# Meeting an Arginine-Framed Phenylalanine: How Side Chains Shape a Minibinder Interface

## The site and the starting binder

The most distinctive residue of this site is a phenylalanine on a strand, directly preceded in the chain by a run of arginines. It offers a binder a flat, greasy, aromatic surface in strongly positive surroundings. The target is a winged helix DNA-binding protein from Sphingobium phenoxybenzoativorans, and the sequence shown may be one domain of it. The binder is a small helical protein of 68 residues.

Every structure here, and every effect on binding, is a presumably reasonable guess from a structure prediction model, not a measured result.

Target sequence: MDSISREGGDGDRRSKIFTDGEGSNLALVARRLLKESDLRGAFFGPASFSDPAWHILLDLFVAAAERKRVSVSSLCVAARVPSSTALRWIKHLTDAGLIGRTADHEDRRRFFIHIEPQAFADMAAYLARISGGTSPVTQEMAAPRQG

Starting binder sequence: MTYMELYDMALEILEKPKTVEEAKRMIKRYKKAAKEFLKKDPSYLEMYKVHMKAARELLEELRRKEAQ

Modelled complex:
């Protein structure tokens, strides 16, 4: 009864529907990636591991999973590059449809940046794959498939 | 002029000018518009500082290219 009920629900990390619990776990993975990137910069120099587009997407994914809003200035810091470079990448990602602008209904003096739903879903799928819980390597060790 | 229009004007500084002179003209226009907006909405100051920092970084980049 208990195990069978759990077995009938294969909607955990294999489901295409992301629950609050799954979003929180994936946000922790994204934070770990950001922390590891900072550590590599501290050990080997930040210029060697600069990937501002990736840092922007990870930061926005975490914010979306935590239902927090992100200002442009905060996102420039999160990109870990000079402001001109960060702003160029924010524009490029906006033009590519991966991130968007959110108007503040209460404060029209500014807007916020959000990750678009498809980009959020793609990031969630990527993070799930590398986290080991739904990684093809972890669950498909007997039949690893590579592109 | 709206916040979004001002933001987009500042982004054009990072993309369109090919020379220091072009960038200086665009920065001057942005500063004038931002100064007027700041009279109505002082909270724009933080974003103005971010855009001016980015504009100075672009100017240095263009100066290096022109010195080659």
């Amino acid at each position: 009864m208990d195990s069978i009920s759990r077995e009938g629900g294969d909607g955990d990390r294999r489901s295409k529907i992301f629950t609050d619990g799954e979003g929180s776990n994936l946000a922790l993975v994204a934070r770990r990636l950001l922390k590891e990137s900072d550590l590599r910069g501290a050990f080997f120099g930040p210029a060697s591991f600069s990937d501002p587009a990736w840092h922007i997407l990870l930061d926005l994914f975490v914010a979306a999973a935590e239902r927090k809003r992100v200002s442009v200035s905060s996102l420039c810091v999160a990109a870990r590059v000079p402001s001109s470079t960060a702003l160029r990448w924010i524009k490029h990602l906006t033009d590519a449809g991966l991130i968007g602008r959110t108007a503040d209904h209460e404060d029209r003096r500014r807007f916020f940046i959000h990750i678009e739903p498809q980009a959020f879903a793609d990031m969630a799928a990527y993070l799930a794959r590398i986290s080991g819980g739904t990684s093809p390597v972890t669950q498909e060790m007997a039949a690893p498939r590579q592109g | 002029m709206t916040y979004m229009e001002l933001y987009d004007m500042a982004l054009e500084i990072l993309e369109k000018p090919k020379t220091v002179e072009e960038a200086k003209r665009m920065i001057k226009r942005y500063k004038k518009a931002a100064k007027e907006f700041l009279k109505k909405d002082p909270s724009y100051l933080e974003m103005y500082k971010v855009h001016m920092k980015a504009a100075r970084e672009l100017l240095e980049e263009l100066r290096r290219k022109e010195a080659q």

The phenylalanine is F111 of the target, and its arginine neighbors include R109 and R110. In the starting model, Y3, M4 and Y7 on the binder's helix 1 lie against F111, while D8 forms a salt bridge with target R101. Further along helix 1, L11 and L14 cover target L87. Helix 3 of the binder runs past the target's helical residues: V50 rests on S73, A54 on S83 and S84, and E57 hydrogen-bonds to both of those serines. Near its end, E61 pairs with target R88.

Each candidate below changes one or two binder residues of the parent, the design that currently ranks highest. A candidate predicted to improve on the parent replaces it; otherwise the parent stays. Pausing at each named mutation to guess its effect is good practice.

## The loop and the face of helix 3

The first candidate combines D41I, in the loop before helix 3, with A54F, in the middle of that helix. Together they are predicted to be deleterious, and the parent stays. In the parent, D41 forms a salt bridge with target R109, and A54 sits against S83 and S84. The model finds no reliable arrangement for the variant, so its new contacts can't be read. One inference is that isoleucine, having no charge, gives up the attraction to R109; the large ring at position 54 may also matter, and the pair can't be separated.

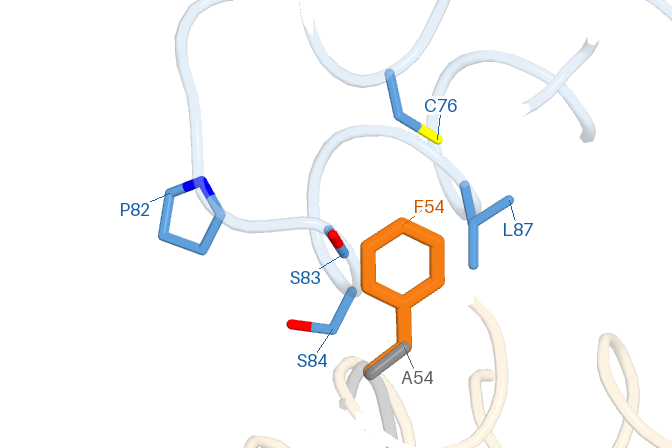
A54F, with the old side chain in gray, the new one in orange and target residues C76, P82, S83, S84 and L87 in blue, the variant being laid onto the earlier design's pose. Throughout, dashed lines are the polar contacts of just the one model drawn; some don't hold up in repeat predictions, and the text doesn't count them.

Next comes E46H, near the start of helix 3. Predicted binding is reduced, so E46 remains. This glutamate hydrogen-bonds to target S73, and the model gives no trustworthy placement for the histidine that replaces it. Losing the negative charge in such positive surroundings is a possible reason.

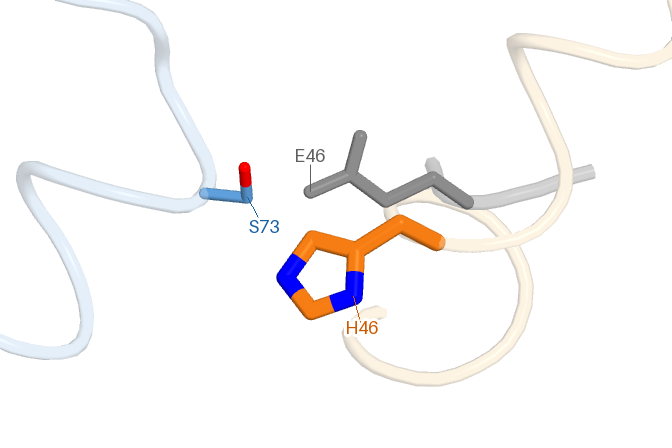
E46H beside target residue S73.

## The arginine strand and helix 1

This candidate pairs Y3L on helix 1 with M47Q on helix 3. The modelled interface improves by a large margin, and both mutations are carried into the new parent. Y3 lies against target R109 and F111; L3 keeps both neighbors and adds R110. M47 rests on target V72, whereas Q47 makes only light contact with V72, S73 and F111. Elsewhere, binder F37 gains contact with R109 and V50 with C76, while L14 loses its contact with R88, including a hydrogen bond from its own backbone. A side chain smaller than tyrosine may fit more easily at position 3, but nothing here divides the credit between the two mutations.

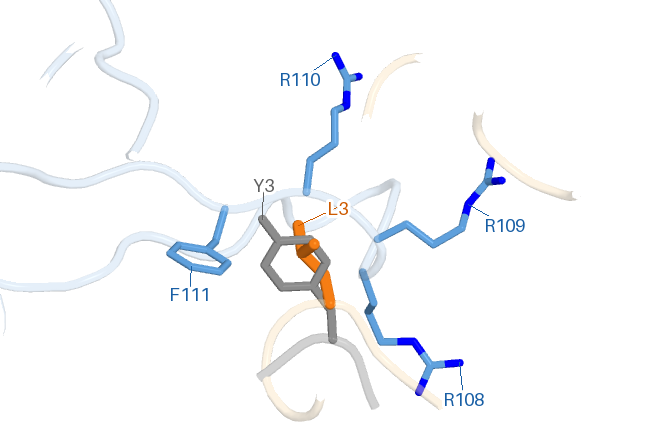
Y3L beside target residues R108, R109, R110 and F111.

Y7M, one turn further along helix 1, is now joined by E46T on helix 3. The pair ranks far lower than the parent in the prediction and is dropped. Y7 touches target V72, R101 and F111, and E46 by this stage only grazes S73. The variant has no dependable modelled pose, so what M7 and T46 would touch is unknown. Methionine is greasy but lacks tyrosine's aromatic ring, which may be missed beside F111, though the threonine could equally be at fault.

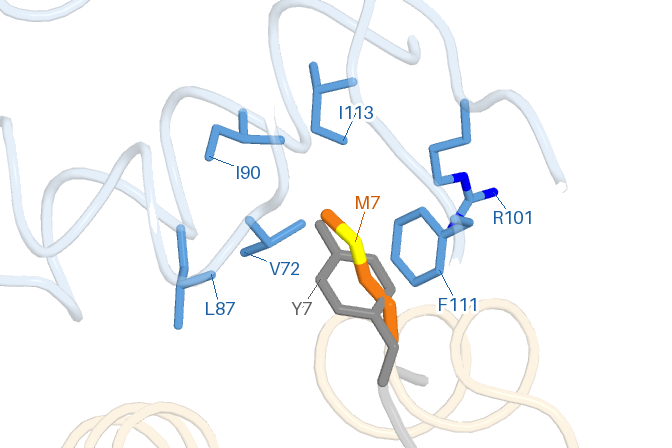
Y7M beside target residues V72, L87, I90, R101, F111 and I113.

## Along helix 3 to the serine pair

Q47P and E61A both fall on helix 3, one near its start and the other near its end. Together they are predicted to be strongly deleterious, and the parent is kept. Q47 has only light contact with target V72, S73 and F111, while E61 holds a salt bridge with R88 that alanine can't form. The model doesn't settle on a pose for the variant. Proline is a poor fit inside a helix, so the binder's own shape may suffer, but the loss of E61 is an alternative that this candidate can't rule out.

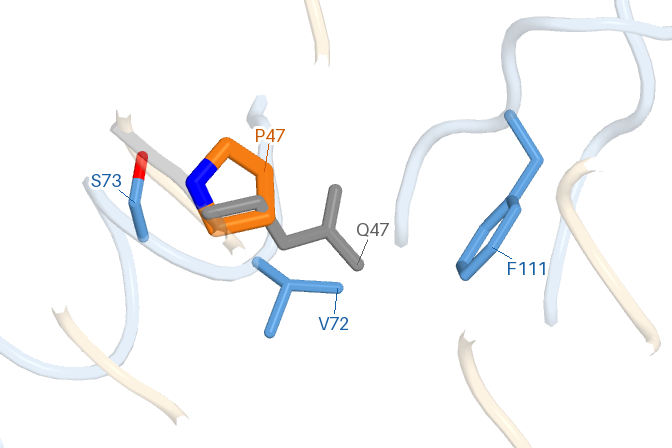
Q47P beside target residues V72, S73 and F111, the variant being laid onto the earlier design's pose.

E57D is a small change on helix 3: the charge stays and the side chain becomes shorter. Even so, the modelled interface deteriorates severely, and E57 remains. In the parent, this glutamate lies against target P82 and S84, and its side chain hydrogen-bonds to the backbone of S83 and S84 as well as to the S84 side chain. No confident placement emerges for D57. Since the charge is unchanged, the likely suspect is reach: aspartate may be too short to keep those bonds.

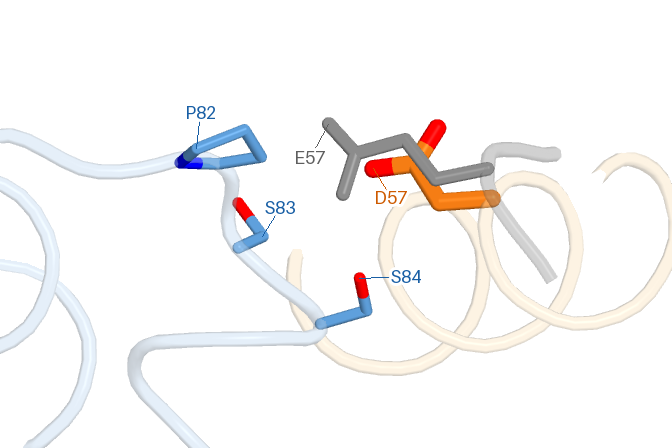
E57D beside target residues P82, S83 and S84.

A54Q sits one turn before E57 on the same helix. Predicted binding is greatly reduced, and the parent again stands. A54 rests directly against target S83 and S84. With glutamine there, the model offers no pose firm enough to interpret. The longer side chain probably needs room that the alanine's close fit doesn't leave.

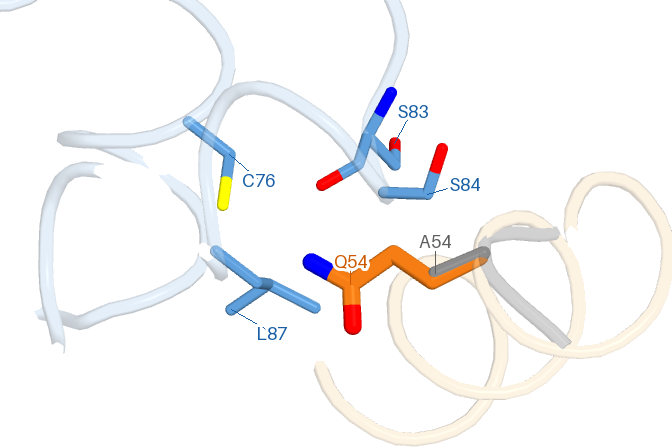
A54Q beside target residues C76, S83, S84 and L87, the variant being laid onto the earlier design's pose.

## The start of helix 3 and the tip of helix 1

Y44F removes a single hydroxyl group near the start of helix 3. It is predicted to be beneficial, and F44 joins the parent. Neither Y44 nor F44 has a steady contact with the target. Elsewhere, the new model even lacks two interactions seen before: a salt bridge between binder E15 and target K91, and contact between binder H51 and target L87. The contacts therefore don't explain the gain. An effect inside the binder is conceivable, but nothing listed at the interface shows it.

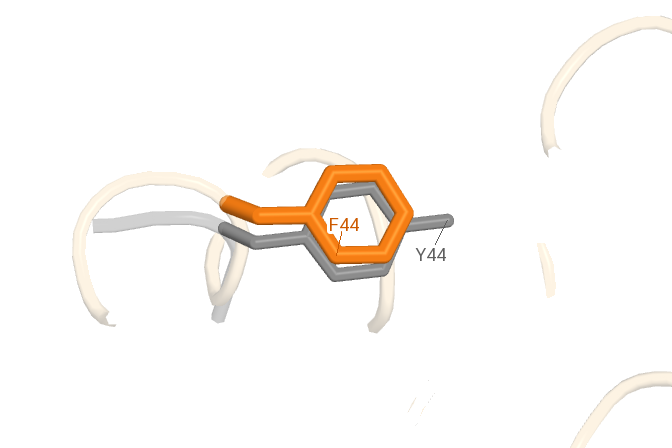
Y44F, with no target residue close enough to be drawn.

At position 3 on helix 1, the candidate L3N swaps a greasy side chain for a polar one. Predicted binding is improved, so N3 replaces L3 in the parent. L3 lies against target R109, R110 and F111. N3 still touches F111, and its side chain now hydrogen-bonds to the backbone of R109, while Q47 on helix 3 loses its contact with V72. The new hydrogen bond is a plausible reason for the gain, since asparagine can satisfy polar backbone in a way leucine can't.

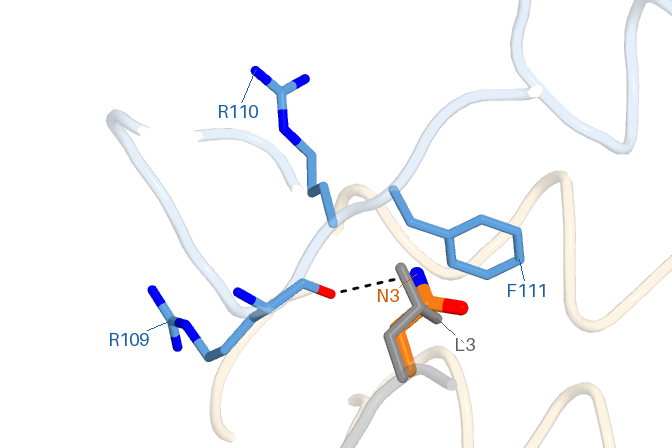
L3N beside target residues R109, R110 and F111.

The neighboring M4W comes together with L14M, further along helix 1. This candidate ranks lower than the parent in the prediction, and neither mutation is kept. M4 covers target R101, A103 and F111; W4 holds all of these and reaches T102 too. M14 keeps L14's contact with S84 and L87, and its backbone gains a hydrogen bond to R88. The one listed loss is binder F37's contact with R109. On contacts alone the result is hard to account for. Tryptophan's bulk may carry a cost that the contacts don't show, but the two mutations aren't tested apart.

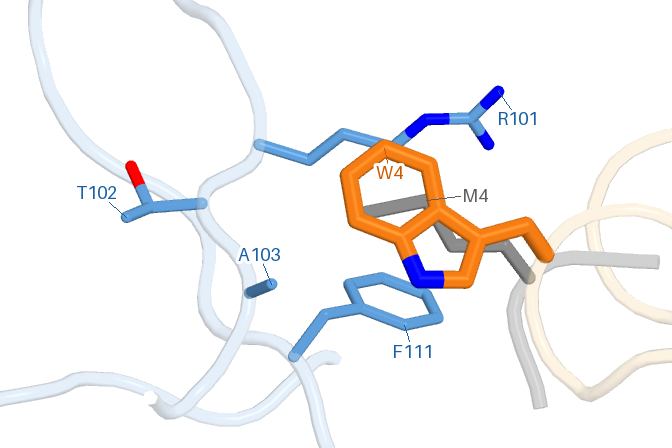
M4W beside target residues R101, T102, A103 and F111.

E46D returns to the start of helix 3 and shortens the acid. It is predicted to be neutral, so the parent keeps E46. Both the glutamate and the aspartate only brush target S73. The negative charge is preserved, which may be why so little changes.

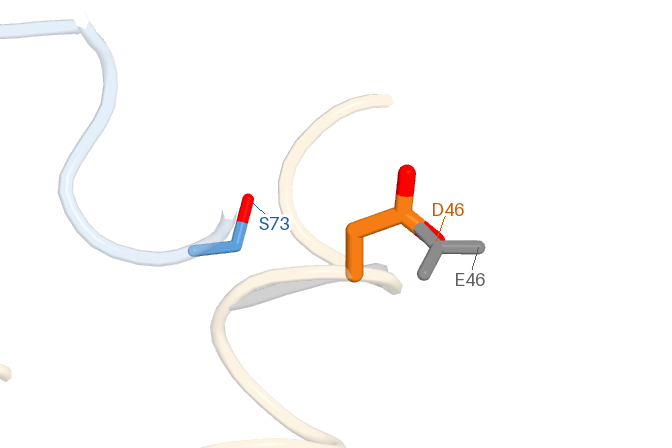
E46D beside target residue S73.

## Helix 3 at its center, and helix 2

E57R puts a long, positive side chain where the glutamate meets the serine pair. The modelled interface deteriorates severely, and the parent is unchanged. Here the variant's contacts can be read: R57 still lies against target P82, but it no longer touches S84, and all the hydrogen bonds to S83 and S84 are gone. Losing those bonds is the most direct explanation.

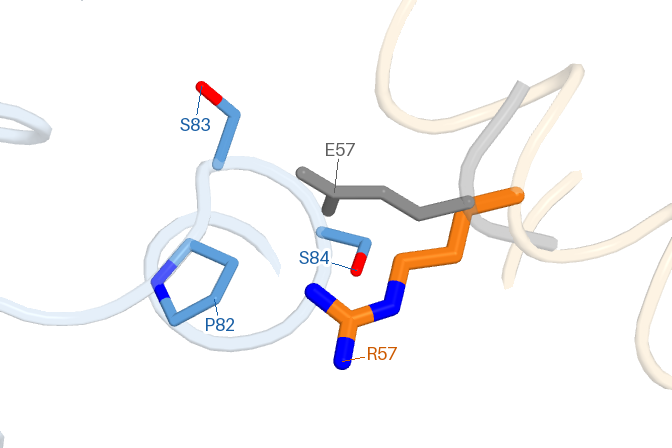
E57R beside target residues P82, S83 and S84.

V50L, in the middle of helix 3, exchanges one greasy side chain for a slightly larger one. Predicted binding is unchanged, and V50 stays. The valine rests on target S73 and C76; the leucine keeps C76, leaves S73 and reaches V72 and L87. Nearby, E46 gains contact with S73 and Q47 with V72. The surface seems greasy enough to accept either side chain.

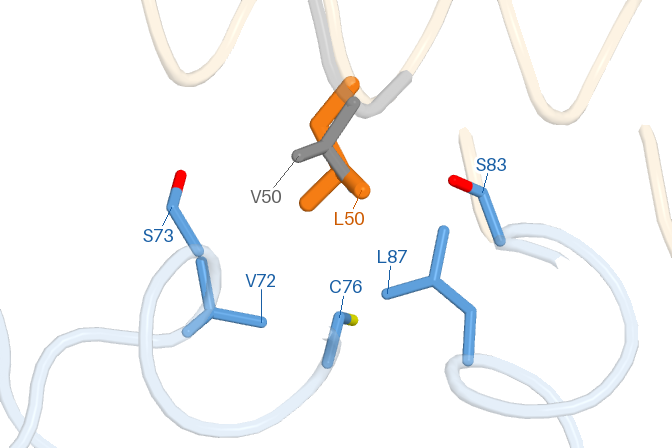
V50L beside target residues V72, S73, C76, S83 and L87.

F37D moves to helix 2, replacing an aromatic ring with a short acid. This, too, comes out level with the parent in the prediction, which keeps F37. The phenylalanine lies against target R109, whereas D37 has no steady contact with the target, despite its charge. Meanwhile, the backbone of N3 gains a hydrogen bond with the backbone of R109, and Q47 gains contact with F111. These gains may offset what is lost.

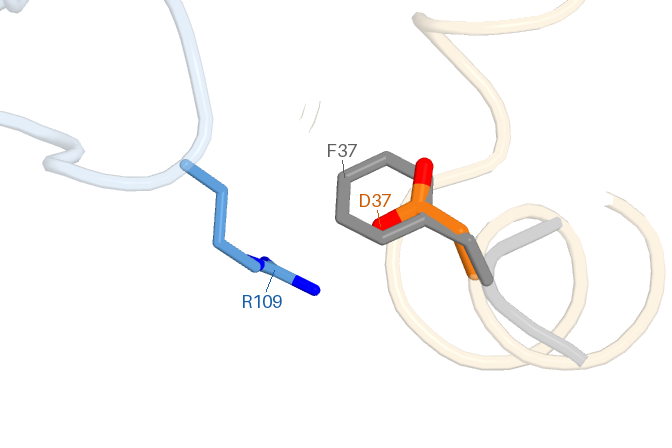
F37D beside target residue R109.

H51A trims a side chain on helix 3 down to a methyl group. The effect is predicted to be negligible, and H51 is retained. The histidine only skims target L87, and the alanine has no lasting contact with the target, although Q47 picks up V72. With so little contact to lose, a flat result is unsurprising.

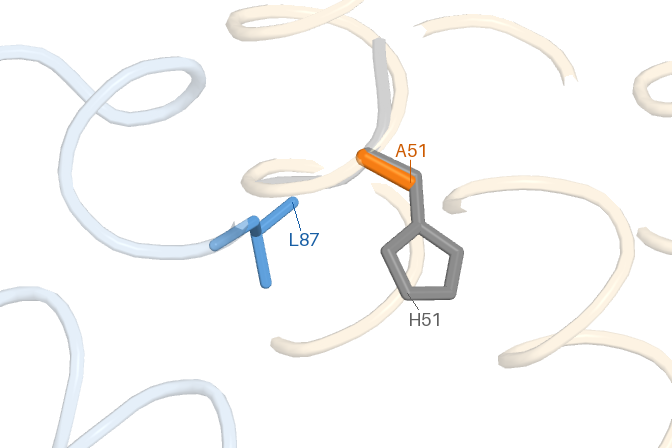
H51A beside target residue L87.

## The long face of helix 1

E15D shortens an acid on helix 1 near target K91. Predicted binding hardly differs from the parent's, and E15 remains. The glutamate has only a marginal contact with K91, and the aspartate has none that persists. That contact seems too weak to matter much.

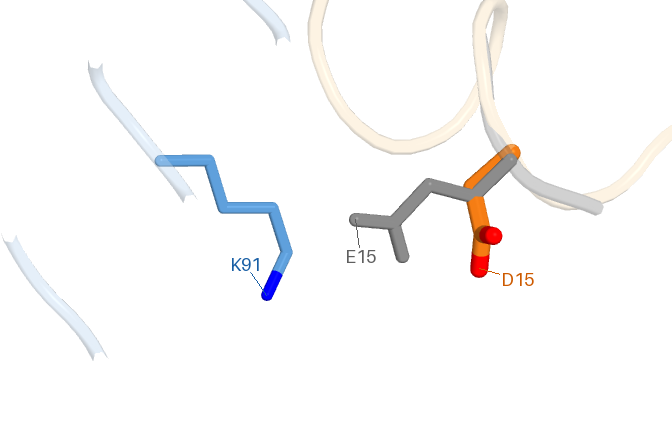
E15D beside target residue K91.

L14K on helix 1 and E57K on helix 3 place two positive charges in one candidate. It is predicted to be strongly deleterious, and the parent stays. L14 covers target S84 and L87, while E57 supplies the hydrogen bonds to S83 and S84. The model can't place the variant with confidence. Lysine at position 57 probably can't replace the glutamate's bonds, but the burden can't be divided between it and K14.

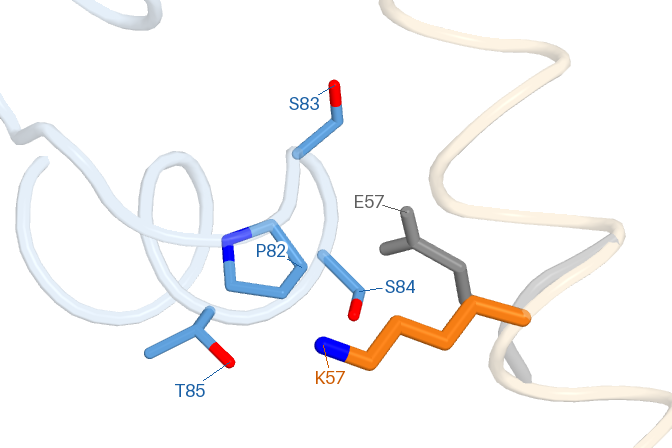
E57K beside target residues P82, S83, S84 and T85, the variant being laid onto the earlier design's pose.

M4E changes a greasy residue on helix 1 into an acid. It is predicted to be neutral, and M4 is kept. The methionine lies against target R101, A103 and F111. The glutamate gives up A103, stays near R101 and F111, and adds a salt bridge with R101. The charge pairing may compensate for the lost greasy contact.

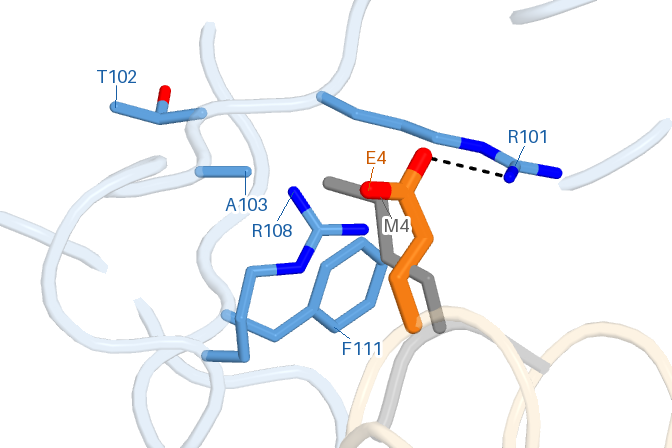
M4E beside target residues R101, T102, A103, R108 and F111.

## The resulting design and what the target wants

The highest-ranking design is the parent formed when L3N was accepted. It differs from the start by Y3N, Y44F and M47Q, and its predicted binding is far better.

Final binder sequence: MTNMELYDMALEILEKPKTVEEAKRMIKRYKKAAKEFLKKDPSFLEQYKVHMKAARELLEELRRKEAQ

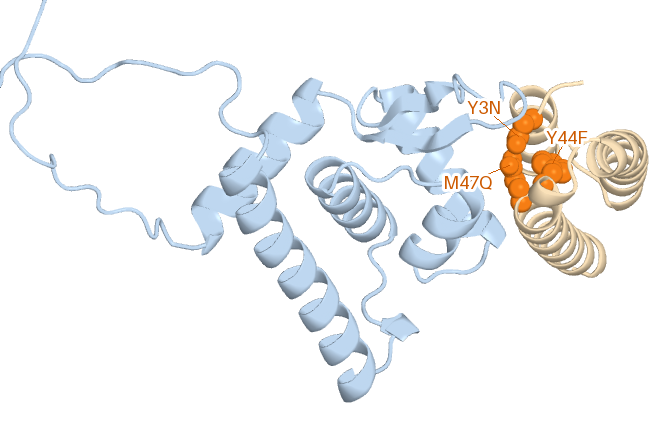
The whole final complex, with the target in pale blue, the binder in pale orange and the side chains that differ from the start as orange spheres.

The predictions favor a binder that treats the serine pair, S83 and S84, with most care. Position 57 wants glutamate: aspartate and arginine each fare far worse alone, and lysine does so in a pair. Position 54 wants a small residue such as alanine, since glutamine alone is strongly disfavored and phenylalanine fails alongside D41I. L14 is best left greasy, although its lysine and methionine variants were only seen with other mutations.

Around F111 and its arginines, asparagine at position 3 is favored over leucine, with a hydrogen bond to the backbone of R109 as the likely reason. Tyrosine at 7 looks worth keeping, with some doubt because Y7M came with E46T. Position 4 accepts methionine or glutamate; tryptophan is doubtful.

At position 46 an acid is the safer choice: aspartate matches glutamate, histidine is worse, and threonine is uncertain. Keeping D41 and E61, which can pair with R109 and R88, is sensible but not proven by separate tests. Q47 arrived with a large gain shared with Y3L, and proline there is best avoided on general helix chemistry.

Positions 15, 37, 50 and 51 tolerate the changes seen, so they offer freedom more than leverage. F44 is a reminder that a predicted gain can come from a residue that never steadily touches the target.